# Antibody substitutions against a bacterial HTH crp-type domain-containing protein

The target is a bacterial HTH crp-type domain-containing protein.

Target sequence: MIGNLALLDVYARVARIIRDLAQKQGEPVDGGLLIKERPTQQEIAGLIGTSRETVSRALNDFTRRGLLEMQGKKILVRWGFLQKVEDAA

Starting antibody Fv, numbered sequentially along its heavy (H:) and light (L:) chains: VH: EVQLLESGGGLVQPGGSLRLSCAASGFTFSDHRMSWVRQAPGKGLEWVSAISRRSGTTYYADSVKGRFTISRDNSKNTLYLQMNSLRAEDTAVYYCVKEIFDDTGKYPYTLESWGRGTTVTVSS VL: QSVLTQPPSVSEAPGQRVTIACSGSSSKIASGGASWYQQLPGKAPTLLIYYNNKRASGVSDRFSGSKSGTSASLAISGLQSEDEADYYCAAFDYRGNSWVFGGGTKVTVL

Folding the sequences together gives this model.
Amino acid sequence: MIGNLALLDVYARVARIIRDLAQKQGEPVDGGLLIKERPTQQEIAGLIGTSRETVSRALNDFTRRGLLEMQGKKILVRWGFLQKVEDAA
Amino acid sequence: EVQLLESGGGLVQPGGSLRLSCAASGFTFSDHRMSWVRQAPGKGLEWVSAISRRSGTTYYADSVKGRFTISRDNSKNTLYLQMNSLRAEDTAVYYCVKEIFDDTGKYPYTLESWGRGTTVTVSS
Amino acid sequence: QSVLTQPPSVSEAPGQRVTIACSGSSSKIASGGASWYQQLPGKAPTLLIYYNNKRASGVSDRFSGSKSGTSASLAISGLQSEDEADYYCAAFDYRGNSWVFGGGTKVTVL
């Protein structure tokens, strides 16, 4: 388990937080699960034990790859995001 | 041509164990999430278990949690279901199912190709 | 343990159209995409429709799928005797990464 996450540990931790939130409170919409009110980047950073800047980079990377769509406090979590989190485990 | 061939079914007493196998060919096995789906005699379809393509994640229906273990060997193109503590209500035809995922990520998984099934009978 | 509702049976004369509705207690079916399976007597299920309205390879265009609000529908037009089978809807349940099936609908050609 730990070895599977060693290379991308922080990005994987961010991804798992997003996956867990999507499963807990996400609403199914066309294209994926919609989180209506995400934690702040600072809150995510605190949960993972990293900087807000690192969380911001991870979220921006996921967005550029078409895995998330950020809309202010809302996040559309695409099915491809969930597949990638499953594959990384 | 996709082929999924289940084996390992049979007659077993309650409390017994069986191991099902599914030999896969005609596709890149390691690229696909796989499921087991069962059908009791005269009844509908019931999803049993799934495993991610790299075996990192497994999922189970509540009715089988703690008793069944799904696994795969990607080097042998084979899916497995270890069934322990079998009960009469586990009596069914068990199907091996290949899942697919939409490349765009717009849609979730689909149960695409089904094997012919293997019969498990749990009886005194 | 089916959480998707289908009528248990439908019947119609050859050449006519039948429609099978599939609905859940939540909006999962409308957003996550429904799939439909045909099970001929004594055979394994085969995929007919996925993502609500996409036909699987080799499936006749007499079979079509749609969604209506929070439910999905399968339609069979030009009904033929070889369409006599059980039909199941299914949806992916994202919370458990699992599959949910309807109870099945027996189609009878009169």

All structures here are computed, and every verdict on binding is a prediction drawn from them, with nothing measured.

## The heavy chain at the target's C-terminal helix

The first variant, H:R33I + H:R54S, is a poorer predicted binder than the starting design, which serves as the reference until a variant overtakes it. In the reference, H:R33 of CDR-H1 forms a salt bridge with E86 on the target (target residues carry no prefix). Isoleucine has no charge to offer and lies against Q83 instead. In CDR-H2, position H:54 trades a glancing contact with D87 for one with E86. The pose shifts, and although H:S52 gains a hydrogen bond to E86, H:Y59 loses its hold there and H:F101 leaves Q83. The missing salt bridge is a plausible cause, but the two substitutions cannot be judged separately.

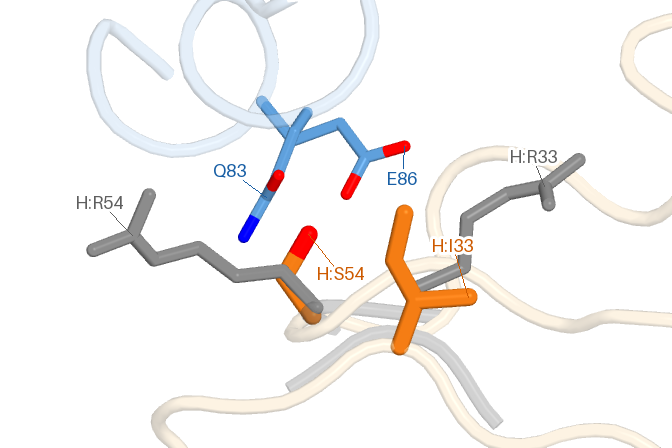
H:R33I + H:R54S near target Q83 and E86, with the old binder laid onto the new pose, old side chains in gray, new ones in orange and target residues in blue. Each close-up shows one of several predicted models, with close polar atoms joined by dashes; the text counts only contacts that most of the models share.

With H:P108A + H:Y109L in CDR-H3, predicted binding is weaker. The proline ring rests on target W79, which alanine only grazes. H:Y109 lies against Q83 and hydrogen-bonds to E86, whereas leucine, shorter and without a polar tip, keeps no lasting contact. CDR-H2 picks up hydrogen bonds to D87, but L:Y94 loses its own to Q23 and the G26 backbone.

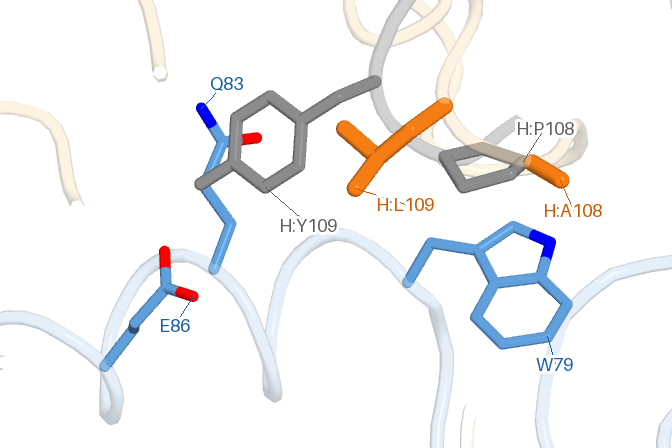
H:P108A + H:Y109L with target W79, Q83 and E86.

H:R33H + L:S31E is predicted to diminish binding sharply. The model finds no reliable pose, so the new contacts cannot be read. The reference has the H:R33 salt bridge to E86, and L:S31 of CDR-L1 sits against target P28 and V29. Histidine is shorter than arginine and mostly neutral, while glutamate brings negative charge near a stretch that already holds target E27 and D30. Either could be responsible.

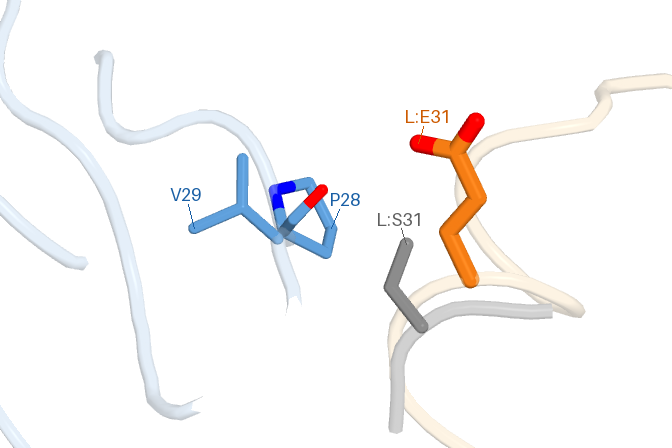
L:S31E with target P28 and V29.

The modelled interaction gets much weaker with H:Y107F + H:P108Y. Position H:107 only brushes target W79 with either ring, and tyrosine at H:108 fails to reproduce the proline's packing there. Nearby, H:G105 loses its backbone hydrogen bonds with the backbone of W79 and G80. L:Y94 also loses its bond to Q23, while H:R53 gains contact with Q83. Proline restricts the backbone, so it may help shape CDR-H3 in a way that a larger side chain cannot.

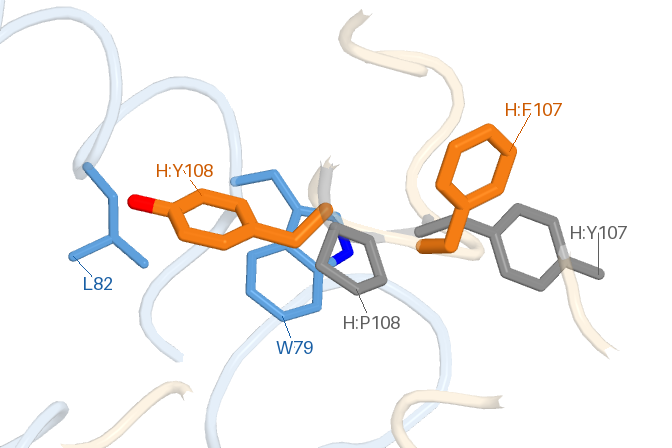
H:Y107F + H:P108Y near target W79 and L82, with the old binder laid onto the new pose.

H:S52F + H:Y59R, both in CDR-H2, gives a poorer predicted binder. Phenylalanine touches target E86 as the serine does, and H:R59 replaces the tyrosine's hydrogen bond and packing with a salt bridge to the same residue. H:S55 also reaches the E86 backbone. However, H:R33 and H:Y109 both lose their bonds to E86. A carboxylate has limited room for partners, and the new salt bridge seems to come at the expense of existing bonds.

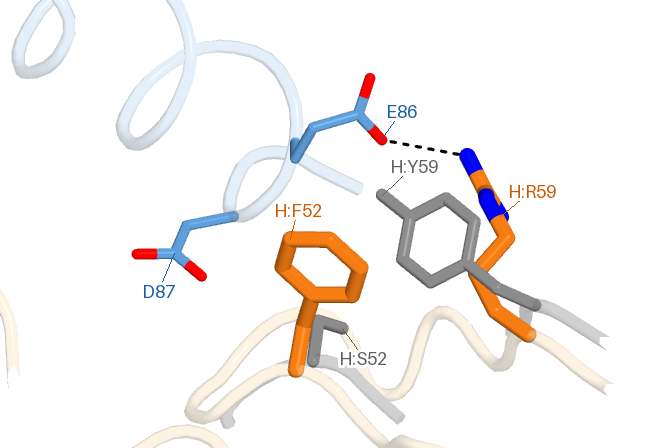
H:S52F + H:Y59R with target E86 and D87.

For H:R33M + L:S31G, predicted binding is weaker. Methionine is long and flexible but uncharged, and like isoleucine it settles on target Q83 with no bridge to E86. Glycine gives up the serine's packing on P28 and V29, making only faint contact with P28 and W79. The pose shifts, L:N97 finds a hydrogen bond to Q23, and both H:S52 and H:Y59 lose contact with E86. This suggests that H:R33 helps position CDR-H2 as well as pairing charges.

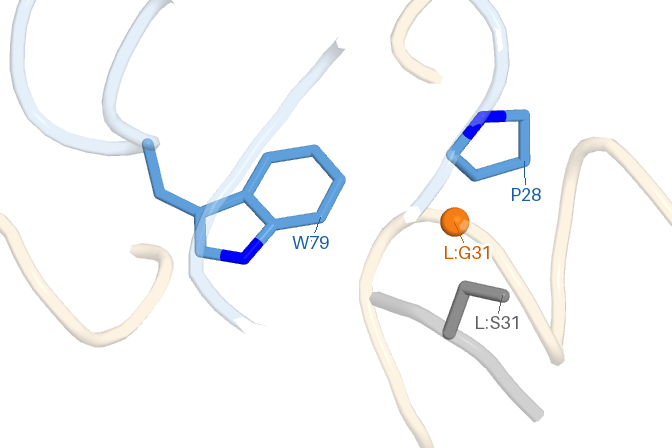
L:S31G near target P28 and W79, with the old binder laid onto the new pose.

## CDR-L1 and the edges of the interface

H:D103E + L:I29V is predicted to boost binding, and this variant becomes the reference. Both substitutions are conservative. Position H:103 has no lasting target contact before or after, and L:V29 just reaches target P28, where the isoleucine has no stable contact. The notable change is next door, where L:K28 now forms a salt bridge with target E27. The smaller valine may let CDR-L1 settle differently, though the effect cannot be assigned to one substitution.

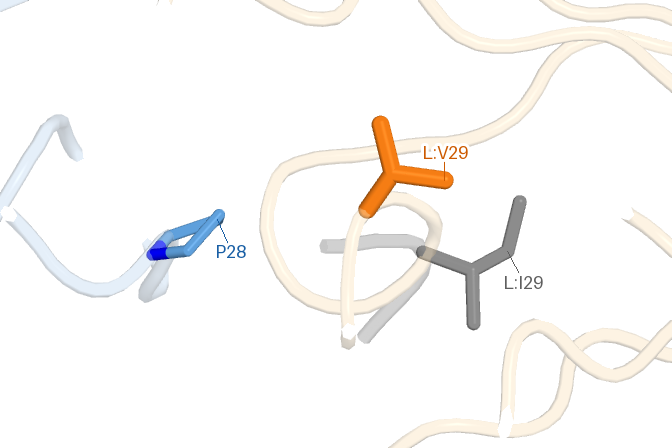
L:I29V with target P28.

Against this reference, the modelled interaction gets weaker with H:G56A + L:K28L. Alanine adds packing on target D87 and A89, where the CDR-H2 glycine has none. Leucine, however, cannot keep the lysine's salt bridge to E27, and the framework residue L:K67 also loses its bridge to D30. The lost charge pairs probably outweigh what the added methyl group provides.

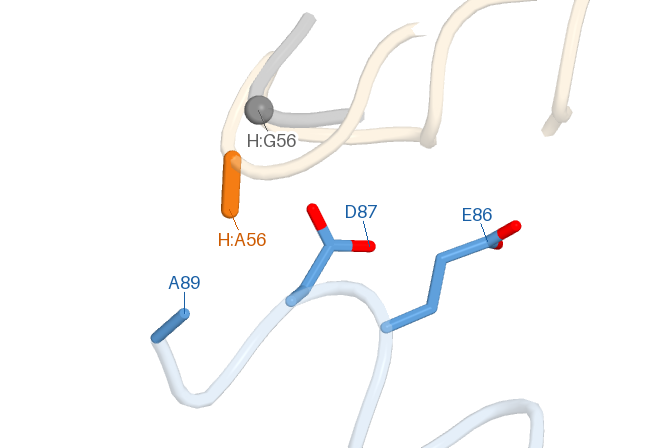
H:G56A with target E86, D87 and A89.

## CDR-H2 and CDR-H3 along Q83 to A89

H:S52F + H:Y109E is a far poorer predicted binder. The phenylalanine spreads across target Q83 and E86. Glutamate at H:109 still touches Q83, but it loses the tyrosine's hydrogen bond to E86 and puts like charges close together. The salt bridges from H:R33 to E86, L:K28 to E27 and L:K67 to D30 all disappear. Both variants containing H:F52 lose the H:R33 bridge, which hints that a bulky ring crowds this site.

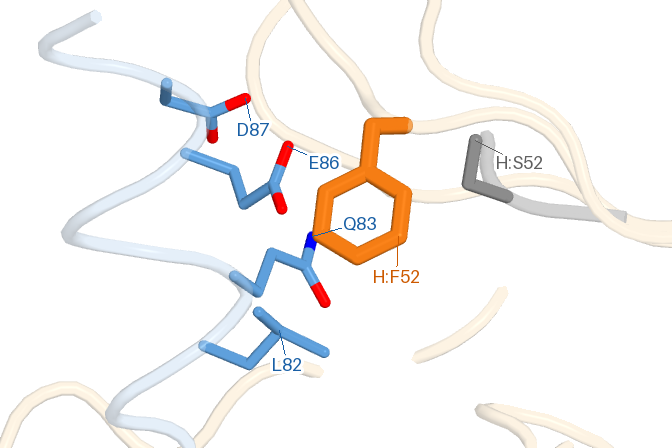
H:S52F with target L82, Q83, E86 and D87.

With H:S55R + H:T57I + H:Y109R + H:E112D, predicted binding is stronger, and all four substitutions pass into the new reference. H:R109 hydrogen-bonds to target Q83 and forms a salt bridge with E86, this time without displacing H:R33. Arginine's reach and positive charge suit this pair of polar residues. H:R55 gains packing on the target's last residue, A89, and H:I57 also packs there, giving up the threonine's hydrogen bond to the E86 backbone. Position H:112 stays out of steady contact. The arginine at H:109 is an appealing explanation, but it is not tested alone.

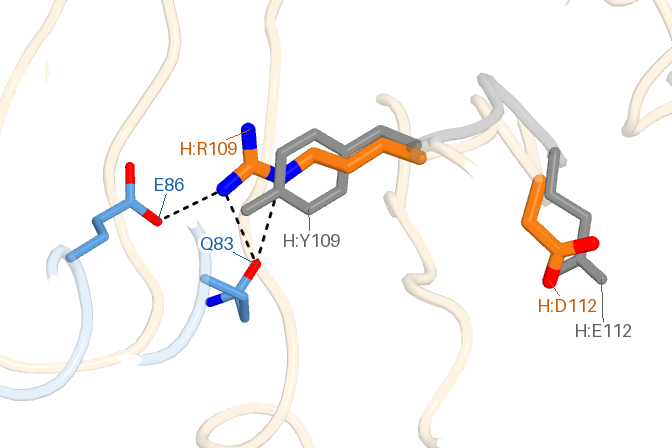
H:Y109R + H:E112D with target Q83 and E86.

H:R55K + H:F101S makes a better predicted binder and takes over as the reference. Lysine keeps the positive charge and lies along target A88 as well as A89. At H:101 in CDR-H3, phenylalanine only packs against Q83, whereas serine both packs and hydrogen-bonds, so a small hydroxyl appears to match the glutamine's amide well. L:R95 also gains contact with target L33.

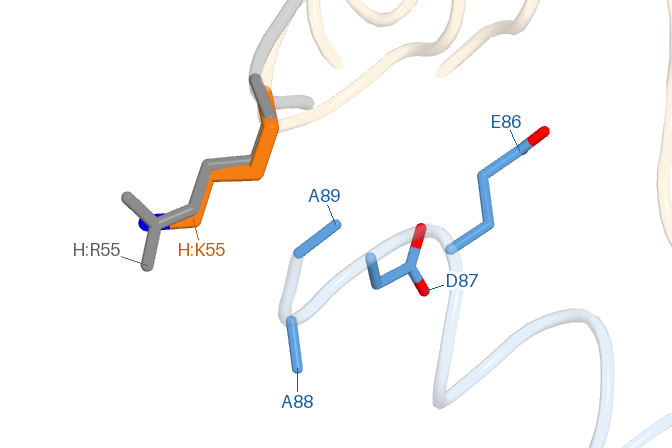
H:R55K with target E86, D87, A88 and A89.

H:I57T + H:R109Y, which restores two starting residues, is predicted to diminish binding. Threonine scarcely reaches target A89. Tyrosine again packs on Q83 and hydrogen-bonds to E86, but it supplies neither the arginine's salt bridge nor its hydrogen bond to Q83. H:R54 and H:S101 lose their packing on D87 and Q83, respectively. This reversal supports H:I57 and H:R109 as a useful pair, without showing how much each contributes.

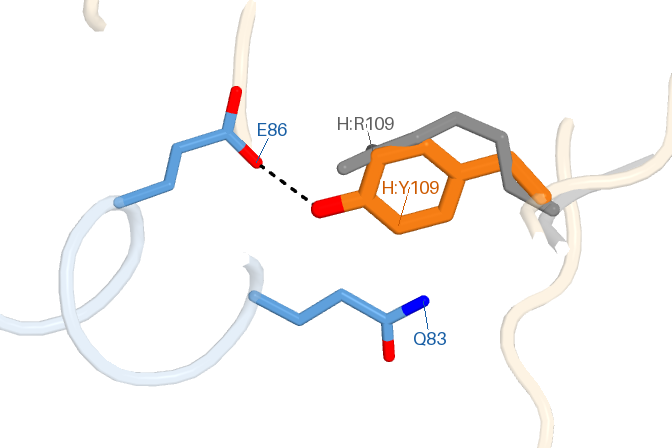
H:R109Y with target Q83 and E86.

## Q83 and the acidic residues on either side

The modelled interaction gets much weaker with H:R53N + H:I57V + H:S101T + L:K28M. Asparagine loses the arginine's salt bridge to target D87, the shorter valine only skims A89, and methionine abandons the salt bridge and packing at E27. H:T101 touches Q83 but makes no hydrogen bond despite its hydroxyl, perhaps because the extra methyl group changes its orientation. H:R109 also loses its bond to Q83, and L:R95 gives up packing on Q23 and a bond to the G26 backbone. New packing by L:S27 on P28 and L:S31 on W79 apparently does not compensate.

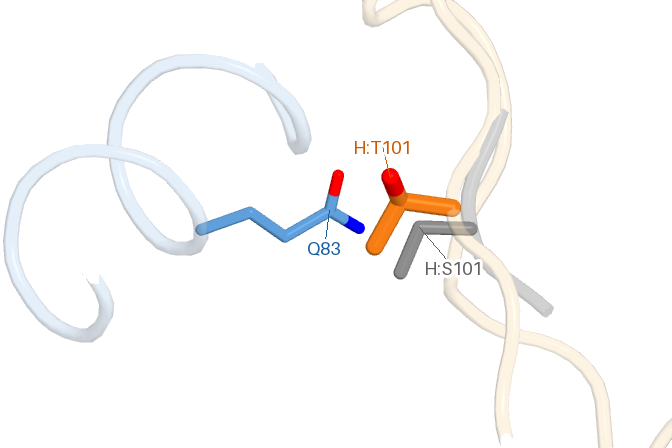
H:S101T with target Q83.

For H:S101A + L:K28N + L:A56P + L:G96I, predicted binding is far weaker. Without the hydroxyl, H:A101 hardly contacts target Q83, and the neutral L:N28 no longer engages E27. Positions L:56 in CDR-L2 and L:96 in CDR-L3 have no steady target contact either way, so the contacts say little about their role. The heavy chain gains some packing along Q83, E86 and D87, but H:R54 leaves D87, and the hydrogen bonds from H:R109 and L:Y94 to Q83 and Q23 are gone. Extra packing again seems a poor trade for polar bonds.

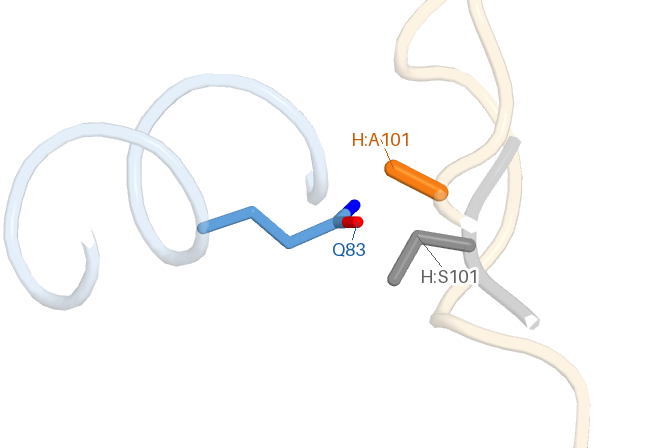
H:S101A with target Q83.

H:R33P + H:K55Y yields a poorer predicted binder. Proline removes the salt bridge to target E86 and puts nothing in its place. Tyrosine covers more than lysine does, adding D87 to A88 and A89, and L:R95 gains contact with Q25. Yet H:S101 comes away from Q83, and H:R109 loses its hydrogen bond there. As with the other replacements of H:R33, the loss of the arginine is a likely contributor.

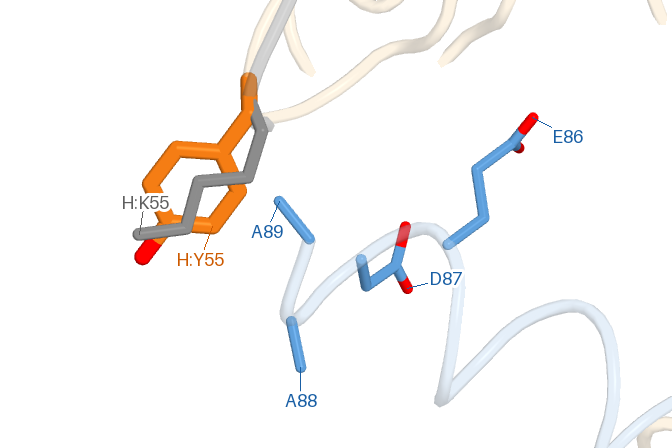
H:K55Y with target E86, D87, A88 and A89.

H:S101R + H:Y107D is predicted to diminish binding greatly. Locally the arginine looks attractive, since it keeps the hydrogen bond and packing at target Q83 and adds a salt bridge to D87. Aspartate at H:107 loses only a slight touch on W79. The larger losses are in the light chain, where L:K28 and L:K67 lose their bridges to E27 and D30 and L:R95 leaves L33. One or both substitutions may disturb how the two chains sit on the target, so a new salt bridge has to be weighed against the whole interface.

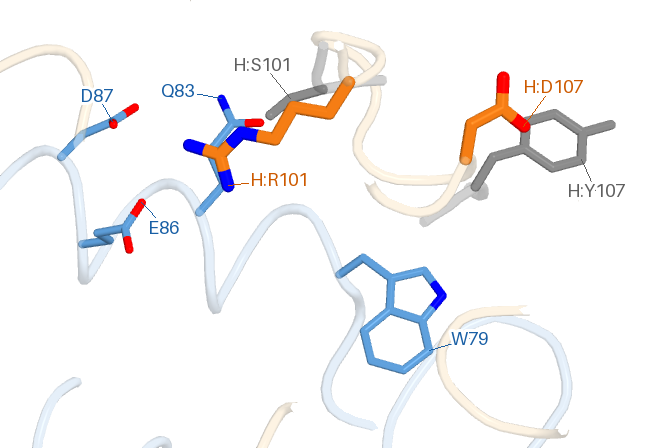
H:S101R + H:Y107D with target W79, Q83, E86 and D87.

## The whole interface

The best design overall is the reference established by H:R55K + H:F101S. It is a far better predicted binder than the starting Fv, and its interface is modelled with confidence. Relative to the start, it carries H:S55K + H:T57I + H:F101S + H:D103E + H:Y109R + H:E112D + L:I29V.

Final sequence: VH: EVQLLESGGGLVQPGGSLRLSCAASGFTFSDHRMSWVRQAPGKGLEWVSAISRRKGITYYADSVKGRFTISRDNSKNTLYLQMNSLRAEDTAVYYCVKEISDETGKYPRTLDSWGRGTTVTVSS VL: QSVLTQPPSVSEAPGQRVTIACSGSSSKVASGGASWYQQLPGKAPTLLIYYNNKRASGVSDRFSGSKSGTSASLAISGLQSEDEADYYCAAFDYRGNSWVFGGGTKVTVL

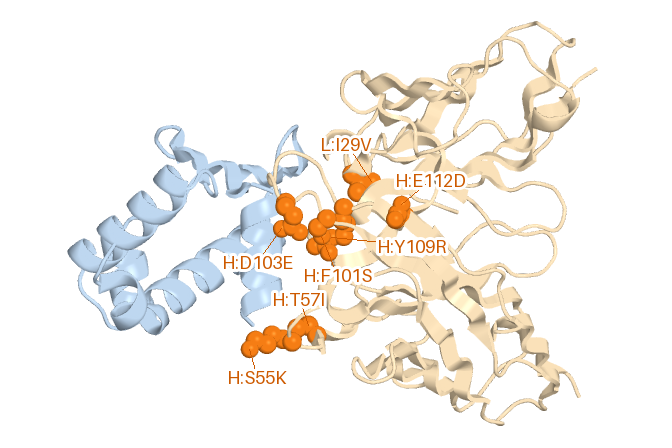
The whole final complex, with the target in pale blue, the binder in pale orange and side chains that differ from the start as orange spheres.

The predictions favor a binder that meets the target's acidic residues with well-placed positive charges. On the C-terminal helix, H:R33 and H:R109 pair with E86, supported by the H:Y59 hydroxyl and a small H:S52, while H:R53 pairs with D87. In the light chain, L:K28 and L:K67 pair with E27 and D30. Every variant that replaces H:R33 or L:K28 is a poorer predicted binder, although each also carries other substitutions.

At target Q83, the models favor hydrogen bonds from serine at H:101 and arginine at H:109. Packing completes the interface, with H:P108 on W79, L:Y94 on W79 and L82, L:S31 on P28, and H:K55 and H:I57 on the target's tail. L:R95 rests on Q23 and L33 and bonds to the backbone of Q23, K24 and G26.

The predictions argue against an acidic residue at H:109, bulky rings at H:52 or H:108, and neutral replacements for the salt-bridging residues. They also disfavor gaining a local contact at the cost of the charge pairs that hold either chain to the target.